Target, an SRPBCC domain-containing protein from the Cyanobacteriota/Melainabacteria group: MLTAITTNKTANSLKIQRTVNAPVQRVYKAWTDPTQMQKWFGCEYVTDISVSQNLAVGGNYKICMTTAPDGVVVTVHGAYKEIVPNRKLVYTWNSDSTEYPASDTLISVEFISRGSATEIVLEHTNFALEKSVEGHAIGWTAAFTKITDLVEAG

Starting design, a 72-residue minibinder: SLVEELIEKILEDVPEDVRDIFEDVLTRAARGGDEGFAAALEEAERLDLEDYDRALLKYDLRFLYARLRRAQ

Backbone model:
Amino acid sequence: MLTAITTNKTANSLKIQRTVNAPVQRVYKAWTDPTQMQKWFGCEYVTDISVSQNLAVGGNYKICMTTAPDGVVVTVHGAYKEIVPNRKLVYTWNSDSTEYPASDTLISVEFISRGSATEIVLEHTNFALEKSVEGHAIGWTAAFTKITDLVEAG
Amino acid sequence: SLVEELIEKILEDVPEDVRDIFEDVLTRAARGGDEGFAAALEEAERLDLEDYDRALLKYDLRFLYARLRRAQ
């Protein structure tokens, strides 16, 4: 059963959540395996994506996305602050987007087991600009749609 | 047509009070090819829209562009 995506925003933060019909191990792997991240993180207008990461506390990650129509590259990077396998990730999020920049923002995502399903609860905080909250909320909503399709397929 | 179907789908998720302007901008962009989409993205910056609506219009323009390009 497909559940609704719930989004709440303030001037400097957002919270997005959804229950997906897949076990926590599958959802966590989709979130932490670079090959899988490339499948759901790249929304429809991302024409090329590369993901690198060192999945360890203090380790860095980097996502480079080429976007249509102008071929503009957006780079997201950060460091992991907390890793609880199959349950929780906390990491920083820096985006060089000229439209929706983010500097030292913080993501806390939890993967809560609901029998054979997973409730994903993501909080993204420390935004300096309200427009960046709005842009990221739209981006996360698209990403949640795609990760749902990925983890429920098969 | 594919263009009409995609725009109709996009508009289902657009707030009612800005739906007419979204439809107008998306339609003109689709008719103008690459230059049409570039002009529409510039227009989105100038329109008197709330931050959420502006971000959504830019997203929808890029989404439509990407879907039409893949259909070719």

The target's site combined a helical surface (Glu130 to Ala142) with loops bearing Glu44 and Tyr45, Ala68 to Asp70, and Glu99 and Tyr100. The binder faced this mix of acidic and nonpolar groups mainly through its fourth helix, with part of its third alongside.

All structures and outcomes were computed, not measured, with changes in binding reflecting how a structure prediction model scored each interface. Each variant was compared with the reference, the best design up to then. Substitutions always refer to the binder.

## Variant 1: Leu56Tyr/Ala66His

Leu56 lay against the target's Ile138, and Ala66 against its Tyr45. The variant ranked far lower. It could not be placed reliably on the target, so its contacts were unknown; either larger ring may have crowded the interface.

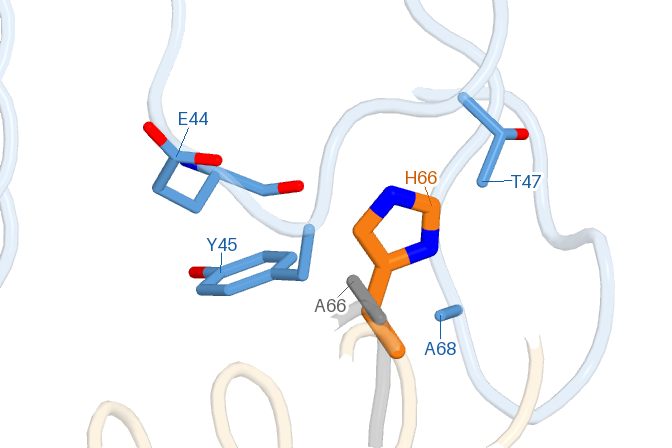
Ala66His near the target's Glu44, Tyr45, Thr47 and Ala68, with the old side chain gray, the new one orange and target residues blue. These views use one predicted model apiece and draw its polar contacts as dashes; the text follows the consensus of the predictions, so the two can differ.

## Variant 2: Ile10Leu/Leu56Gln

Ile10, in the first helix, had no lasting target contact, while Leu56 met the target's Ile138. The pair was inferior by the score. Leu10 remained uninvolved and Gln56 still reached Ile138, but a polar amide was probably a poorer partner for that hydrocarbon side chain.

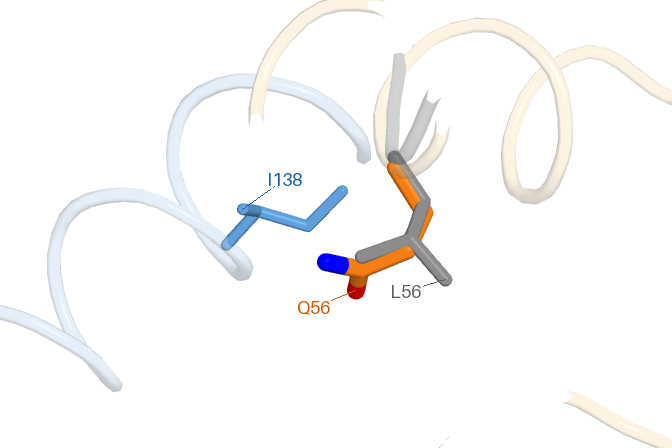
Leu56Gln beside the target's Ile138.

## Variant 3: Asp34Arg/Asp51Phe

Asp34, in the third helix, made no persistent contact, and Asp51 touched the target's Lys131. This variant scored above the starting design and became the reference. Arg34 formed a salt bridge to the target's Asp70 and a hydrogen bond to its Pro69 backbone, while Phe51 spread across its Glu130, Lys131 and Glu134. Either could have helped, and both removed negative charge near an acidic site.

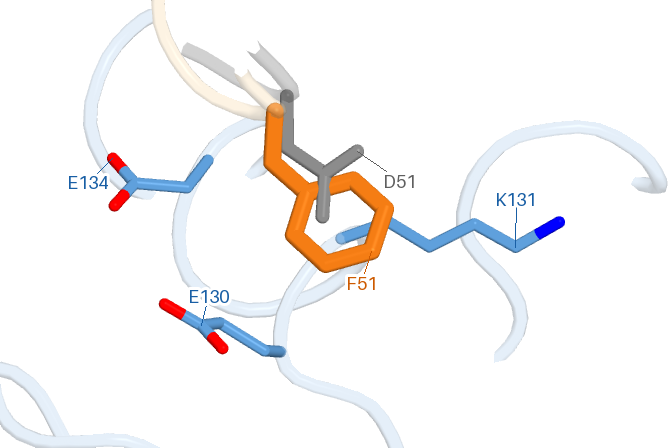
Asp51Phe with the target's Glu130, Lys131 and Glu134.

## Variant 4: Arg62Leu/Phe63Leu

Arg62 rested on the target's Tyr45 and paired with its Glu99; Phe63 adjoined its Glu44. The modelled interface deteriorated sharply. The leucines kept the Tyr45 and Glu44 contacts, but the salt bridge vanished and the binder's Leu41 left the target's Pro69. Losing the charge pair was a plausible cause.

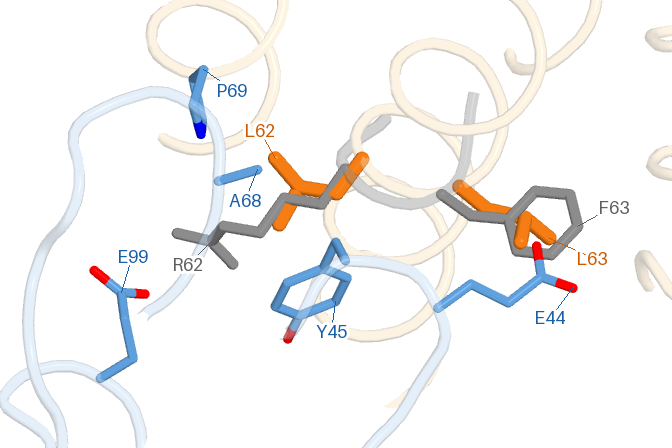
Arg62Leu/Phe63Leu with the target's Glu44, Tyr45, Ala68, Pro69 and Glu99.

## Variant 5: Ala66Met/Arg67His

Both old residues touched the target's Glu44, and Ala66 also met its Tyr45. The score was essentially unchanged, and the reference stood. Met66 extended over the target's Tyr45, Thr47 and Ala68, while His67 only grazed Glu44. There was evidently room for a flexible side chain at 66, without net benefit in this pairing.

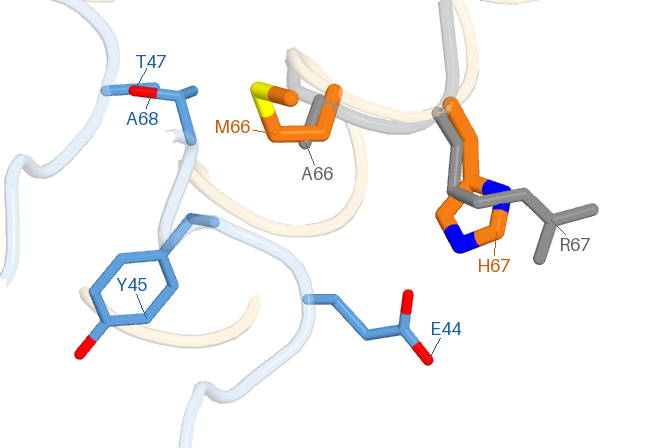
Ala66Met/Arg67His with the target's Glu44, Tyr45, Thr47 and Ala68.

## Variant 6: Arg34Val/Tyr52His

Arg34 bonded to the target's Asp70 and Pro69 backbone, and Tyr52 covered its Glu134 and Ile138. The substitutions were expected to reduce affinity. Val34, unable to make either bond, merely brushed Pro69. His52 retained both partners, though its smaller, more polar ring may also have cost something.

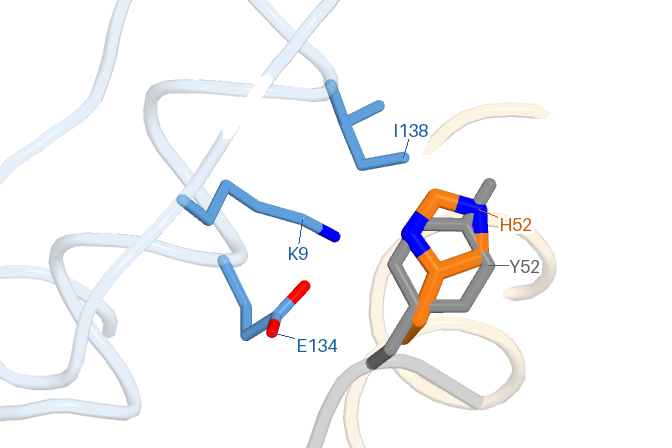
Tyr52His with the target's Lys9, Glu134 and Ile138.

## Variant 7: Ala38Leu/Tyr59Leu

Ala38 just reached the target's Asp70, whereas Tyr59 spanned its Tyr45, Ile138 and Ala142. This design scored far below the reference. Leu38 engaged the target's Pro69 and Asp70, but Leu59 fell short of Ala142, and the binder's Leu56 lost Ile138. Leucine was probably too short to replace the ring at 59.

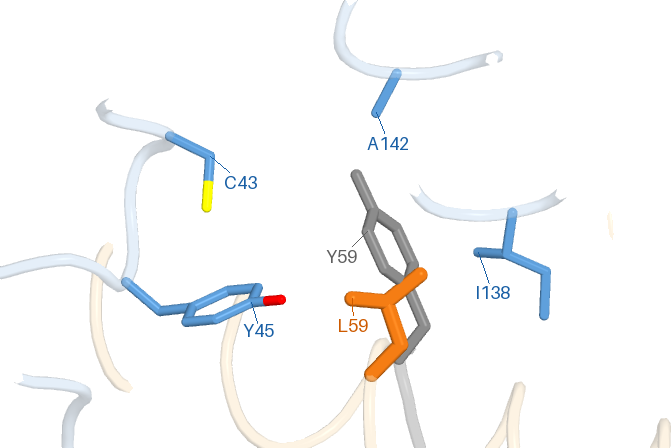
Tyr59Leu with the target's Cys43, Tyr45, Ile138 and Ala142.

## Variant 8: Ala38Met/Phe51Asp

Ala38 lay at the fringe of the target's Asp70, and Phe51 covered its Glu130, Lys131 and Glu134. The modelled interface improved, and both substitutions were carried forward. Met38 settled against the target's Pro69 and Asp70, and the binder's Arg62 gained a salt bridge to Asp70. The restored Asp51 kept Lys131 and Glu134. Methionine plausibly filled space that alanine had left empty, and the ring at 51 appeared dispensable.

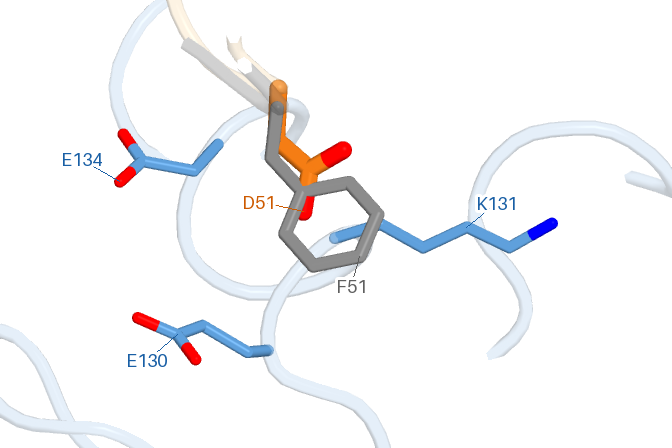
Phe51Asp with the target's Glu130, Lys131 and Glu134.

## Variant 9: Lys58His/Phe63Val

Lys58 formed a salt bridge with the target's Glu99, and Phe63 bordered its Glu44. Superior by the score, this variant became the reference. His58 lay against the target's Glu99 and Tyr100, hydrogen bonding to the latter, while Val63 preserved the Glu44 contact. The binder's Ala55 gained the target's Glu134, although Arg62 lost its bridge to Asp70. A compact polar ring may have fitted better than lysine, but the smaller residue at 63 could also have contributed.

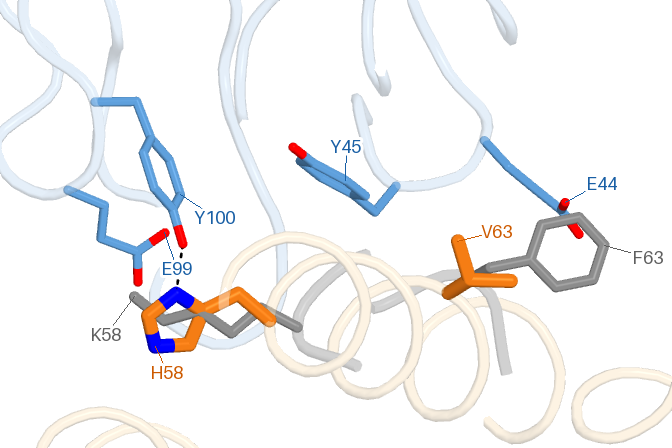
Lys58His/Phe63Val with the target's Glu44, Tyr45, Glu99 and Tyr100.

## Variant 10: Tyr59Phe/Asp60Asn

Tyr59 sat among the target's Cys43, Tyr45, Ile138 and Ala142; Asp60 had no regular partner. The variant ranked level with the reference and was not adopted. Phe59 kept the same neighbors and Asn60 gained none, suggesting that the ring at 59 mattered more than its hydroxyl.

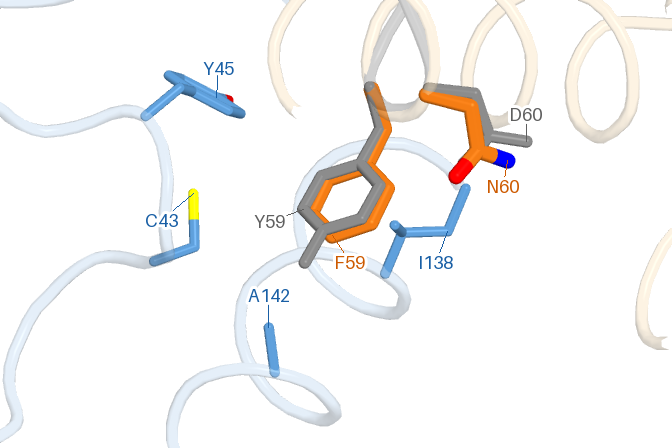
Tyr59Phe/Asp60Asn with the target's Cys43, Tyr45, Ile138 and Ala142.

## Variant 11: Leu56Ile/His58Phe

Leu56 touched the target's Ile138, and His58 its Glu99 and Tyr100. The combination ranked lower. Both replacements kept those neighbors, but Phe58 could not hydrogen bond to Tyr100, and the binder's Tyr52 slipped off Ile138. The missing bond or the altered branching at 56 could have been responsible.

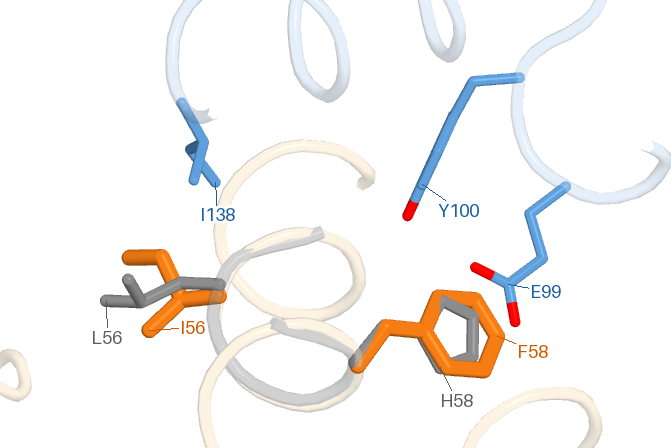
Leu56Ile/His58Phe with the target's Glu99, Tyr100 and Ile138.

## Variant 12: Glu4Arg/Arg31Glu

Glu4 and Arg31, in the first and second helices, did not engage the target. Reversing their charges left the score much the same, and the reference was retained. Neither replacement found a partner, as expected for positions outside the interface.

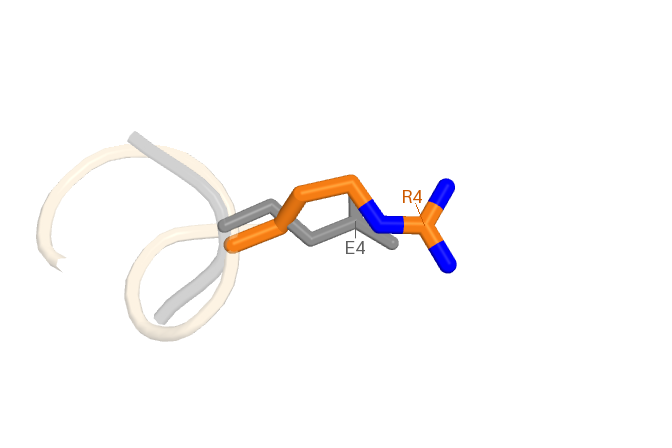
Glu4Arg, with no target residue near enough to draw.

## Variant 13: Arg62Tyr/Arg70Leu

Arg62 lay against the target's Tyr45 and Pro69, hydrogen bonded to its Ala68 backbone and paired with its Glu99. Arg70 formed a salt bridge to its Glu44. Predicted affinity fell steeply. Tyr62 kept only the packing, Leu70 lost contact, and the binder's Met38 and Leu41 left Pro69. Removing both charges probably loosened the hold on the acidic loops.

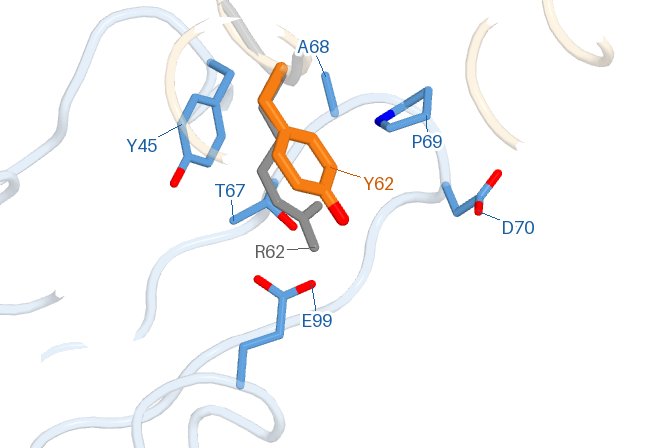
Arg62Tyr with the target's Tyr45, Thr67 to Asp70, and Glu99.

## Variant 14: Tyr59Phe/Arg62Tyr

Tyr59 reached from the target's Cys43 and Tyr45 to its Ile138 and Ala142, while Arg62 bonded to its Ala68 and Glu99. The result was far inferior by the score. Phe59 lost Cys43, and Tyr62 exchanged arginine's polar bonds for a hydrogen bond to the target's Asp70. Since Phe59 had been tolerated in variant 10, the loss of arginine was the likelier cause.

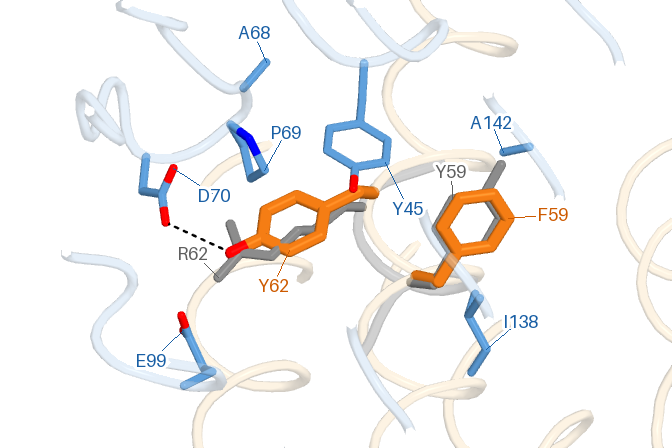
Tyr59Phe/Arg62Tyr with the target's Tyr45, Ala68 to Asp70, Glu99, Ile138 and Ala142.

## Variant 15: Arg62Tyr/Arg67Tyr

Arg62 and Arg67 formed salt bridges with the target's Glu99 and Glu44, respectively. The modelled interface deteriorated markedly. Tyr62 leaned on the target's Tyr45, Ala68 and Pro69 without polar bonds, Tyr67 disengaged, and the binder's Met38 and Leu41 again left Pro69. Aromatic bulk apparently could not replace charge pairing here.

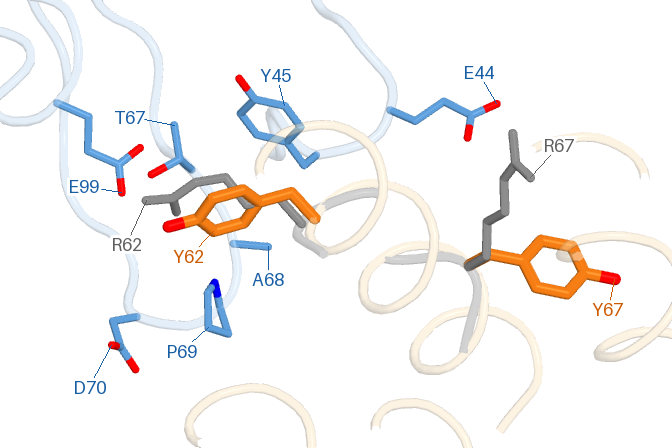
Arg62Tyr/Arg67Tyr with the target's Glu44, Tyr45, Thr67 to Asp70, and Glu99.

## Variant 16: Leu41Ala/Ala66Tyr

Leu41 met the target's Pro69, and Ala66 its Tyr45. The design ranked much lower. Ala41 no longer reached the target, while Tyr66 contacted its Glu44, Tyr45 and Thr47. The binder's Met38, Asp51 and His58 each lost a partner, suggesting a shifted fit caused by the gap at 41, the rigid ring at 66, or both.

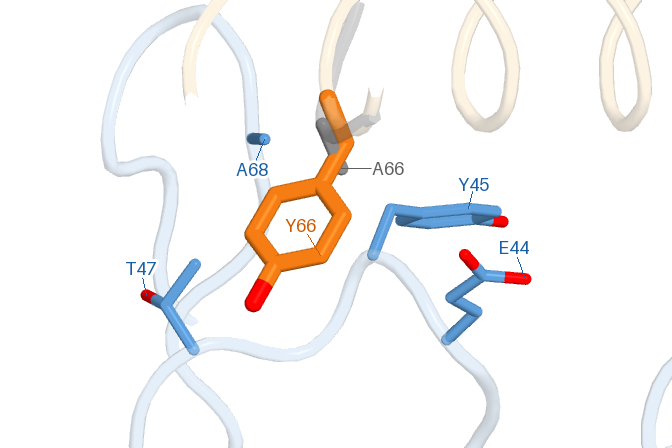
Ala66Tyr with the target's Glu44, Tyr45, Thr47 and Ala68.

## Variant 17: Tyr52Asn/Arg62Leu

Tyr52 covered the target's Glu134 and Ile138, and Arg62 linked its Tyr45, Ala68, Pro69 and Glu99. The pair was expected to reduce affinity greatly. Asn52 retained only Glu134, Leu62 only Tyr45, and the binder's His58 lost its hydrogen bond to the target's Tyr100. Both nonpolar coverage and polar bonding had diminished, so the cost may have been shared.

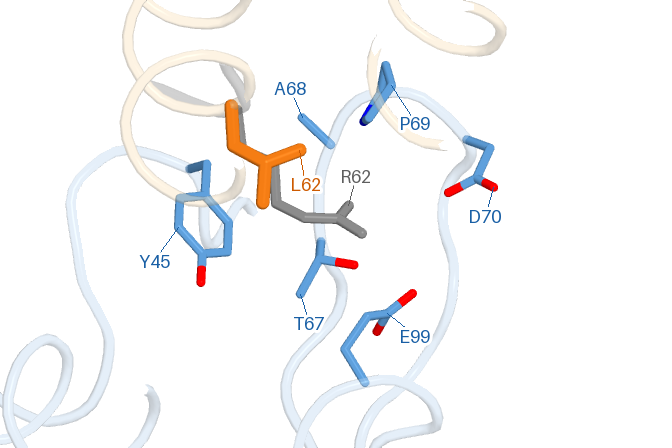
Arg62Leu with the target's Tyr45, Thr67 to Asp70, and Glu99.

## Variant 18: Met38Val/Arg62Met

Met38 rested on the target's Pro69 and Asp70, and Arg62 bonded to its Ala68 and Glu99. The variant scored far below the reference. Val38 scarcely reached its former partners, and Met62 touched only the target's Tyr45. A long, flexible chain at 62 seemed insufficient without arginine's charged tip, though shortening residue 38 may have added to the loss.

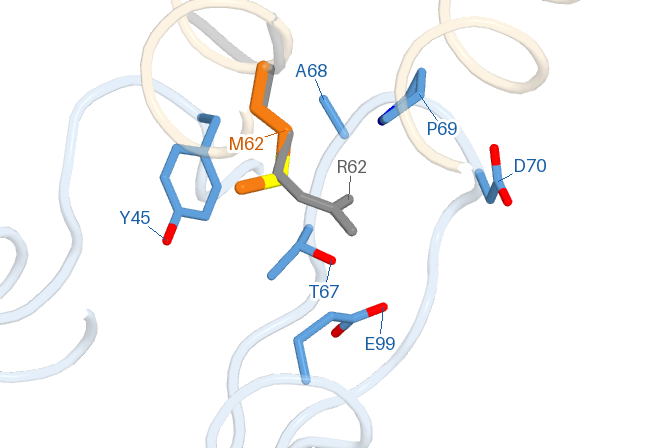
Arg62Met with the target's Tyr45, Thr67 to Asp70, and Glu99.

## Variant 19: Leu41Thr/Ala55Val

Leu41 contacted the target's Pro69, and Ala55 sat against its Tyr100 and Glu134. The modelled interface deteriorated severely. Val55 additionally reached the target's Ile138, but Thr41 lost contact and the binder's Met38 left Pro69 and Asp70. Threonine was probably too small to support that loop, and valine may have crowded a close fit.

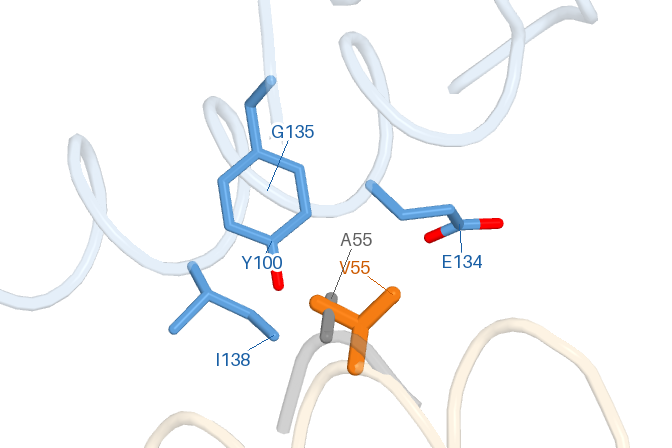
Ala55Val with the target's Tyr100, Glu134, Gly135 and Ile138.

## The design and its site

Variant 9 was the best overall: SLVEELIEKILEDVPEDVRDIFEDVLTRAARGGREGFMAALEEAERLDLEDYDRALLHYDLRVLYARLRRAQ

It carried Asp34Arg/Ala38Met/Lys58His/Phe63Val, ranked far above the starting design and had a confidently predicted interface.

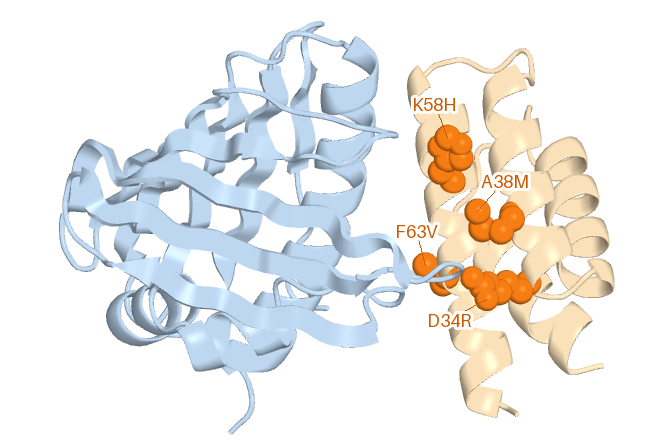
The final complex, with the target pale blue, the binder pale orange and side chains differing from the start as orange spheres.

The predictions most consistently favored arginine at binder position 62, where it combined packing on the target's Tyr45 with bonds to its Ala68 backbone and Glu99. Every variant that replaced it fell far behind, although each carried a second substitution. The binder's Arg67 and Arg70 complemented the target's Glu44, but their individual importance was less certain.

Around the target's Ile138, the predictions favored an aromatic ring at binder position 59, tyrosine at 52 and leucine at 56. Against its Pro69 loop, they favored Arg34 and the long nonpolar side chains of Met38 and Leu41. Beside its Tyr100, they favored a ring able to hydrogen bond, as His58 did, while valine sufficed at 63.

Because substitutions came in pairs, these preferences remained inferences. The changes to avoid, by prediction, were uncharged residues at 62, shorter side chains at 41, 52 or 59, a polar residue at 56, and possibly added bulk at 55 or rigid rings at 66.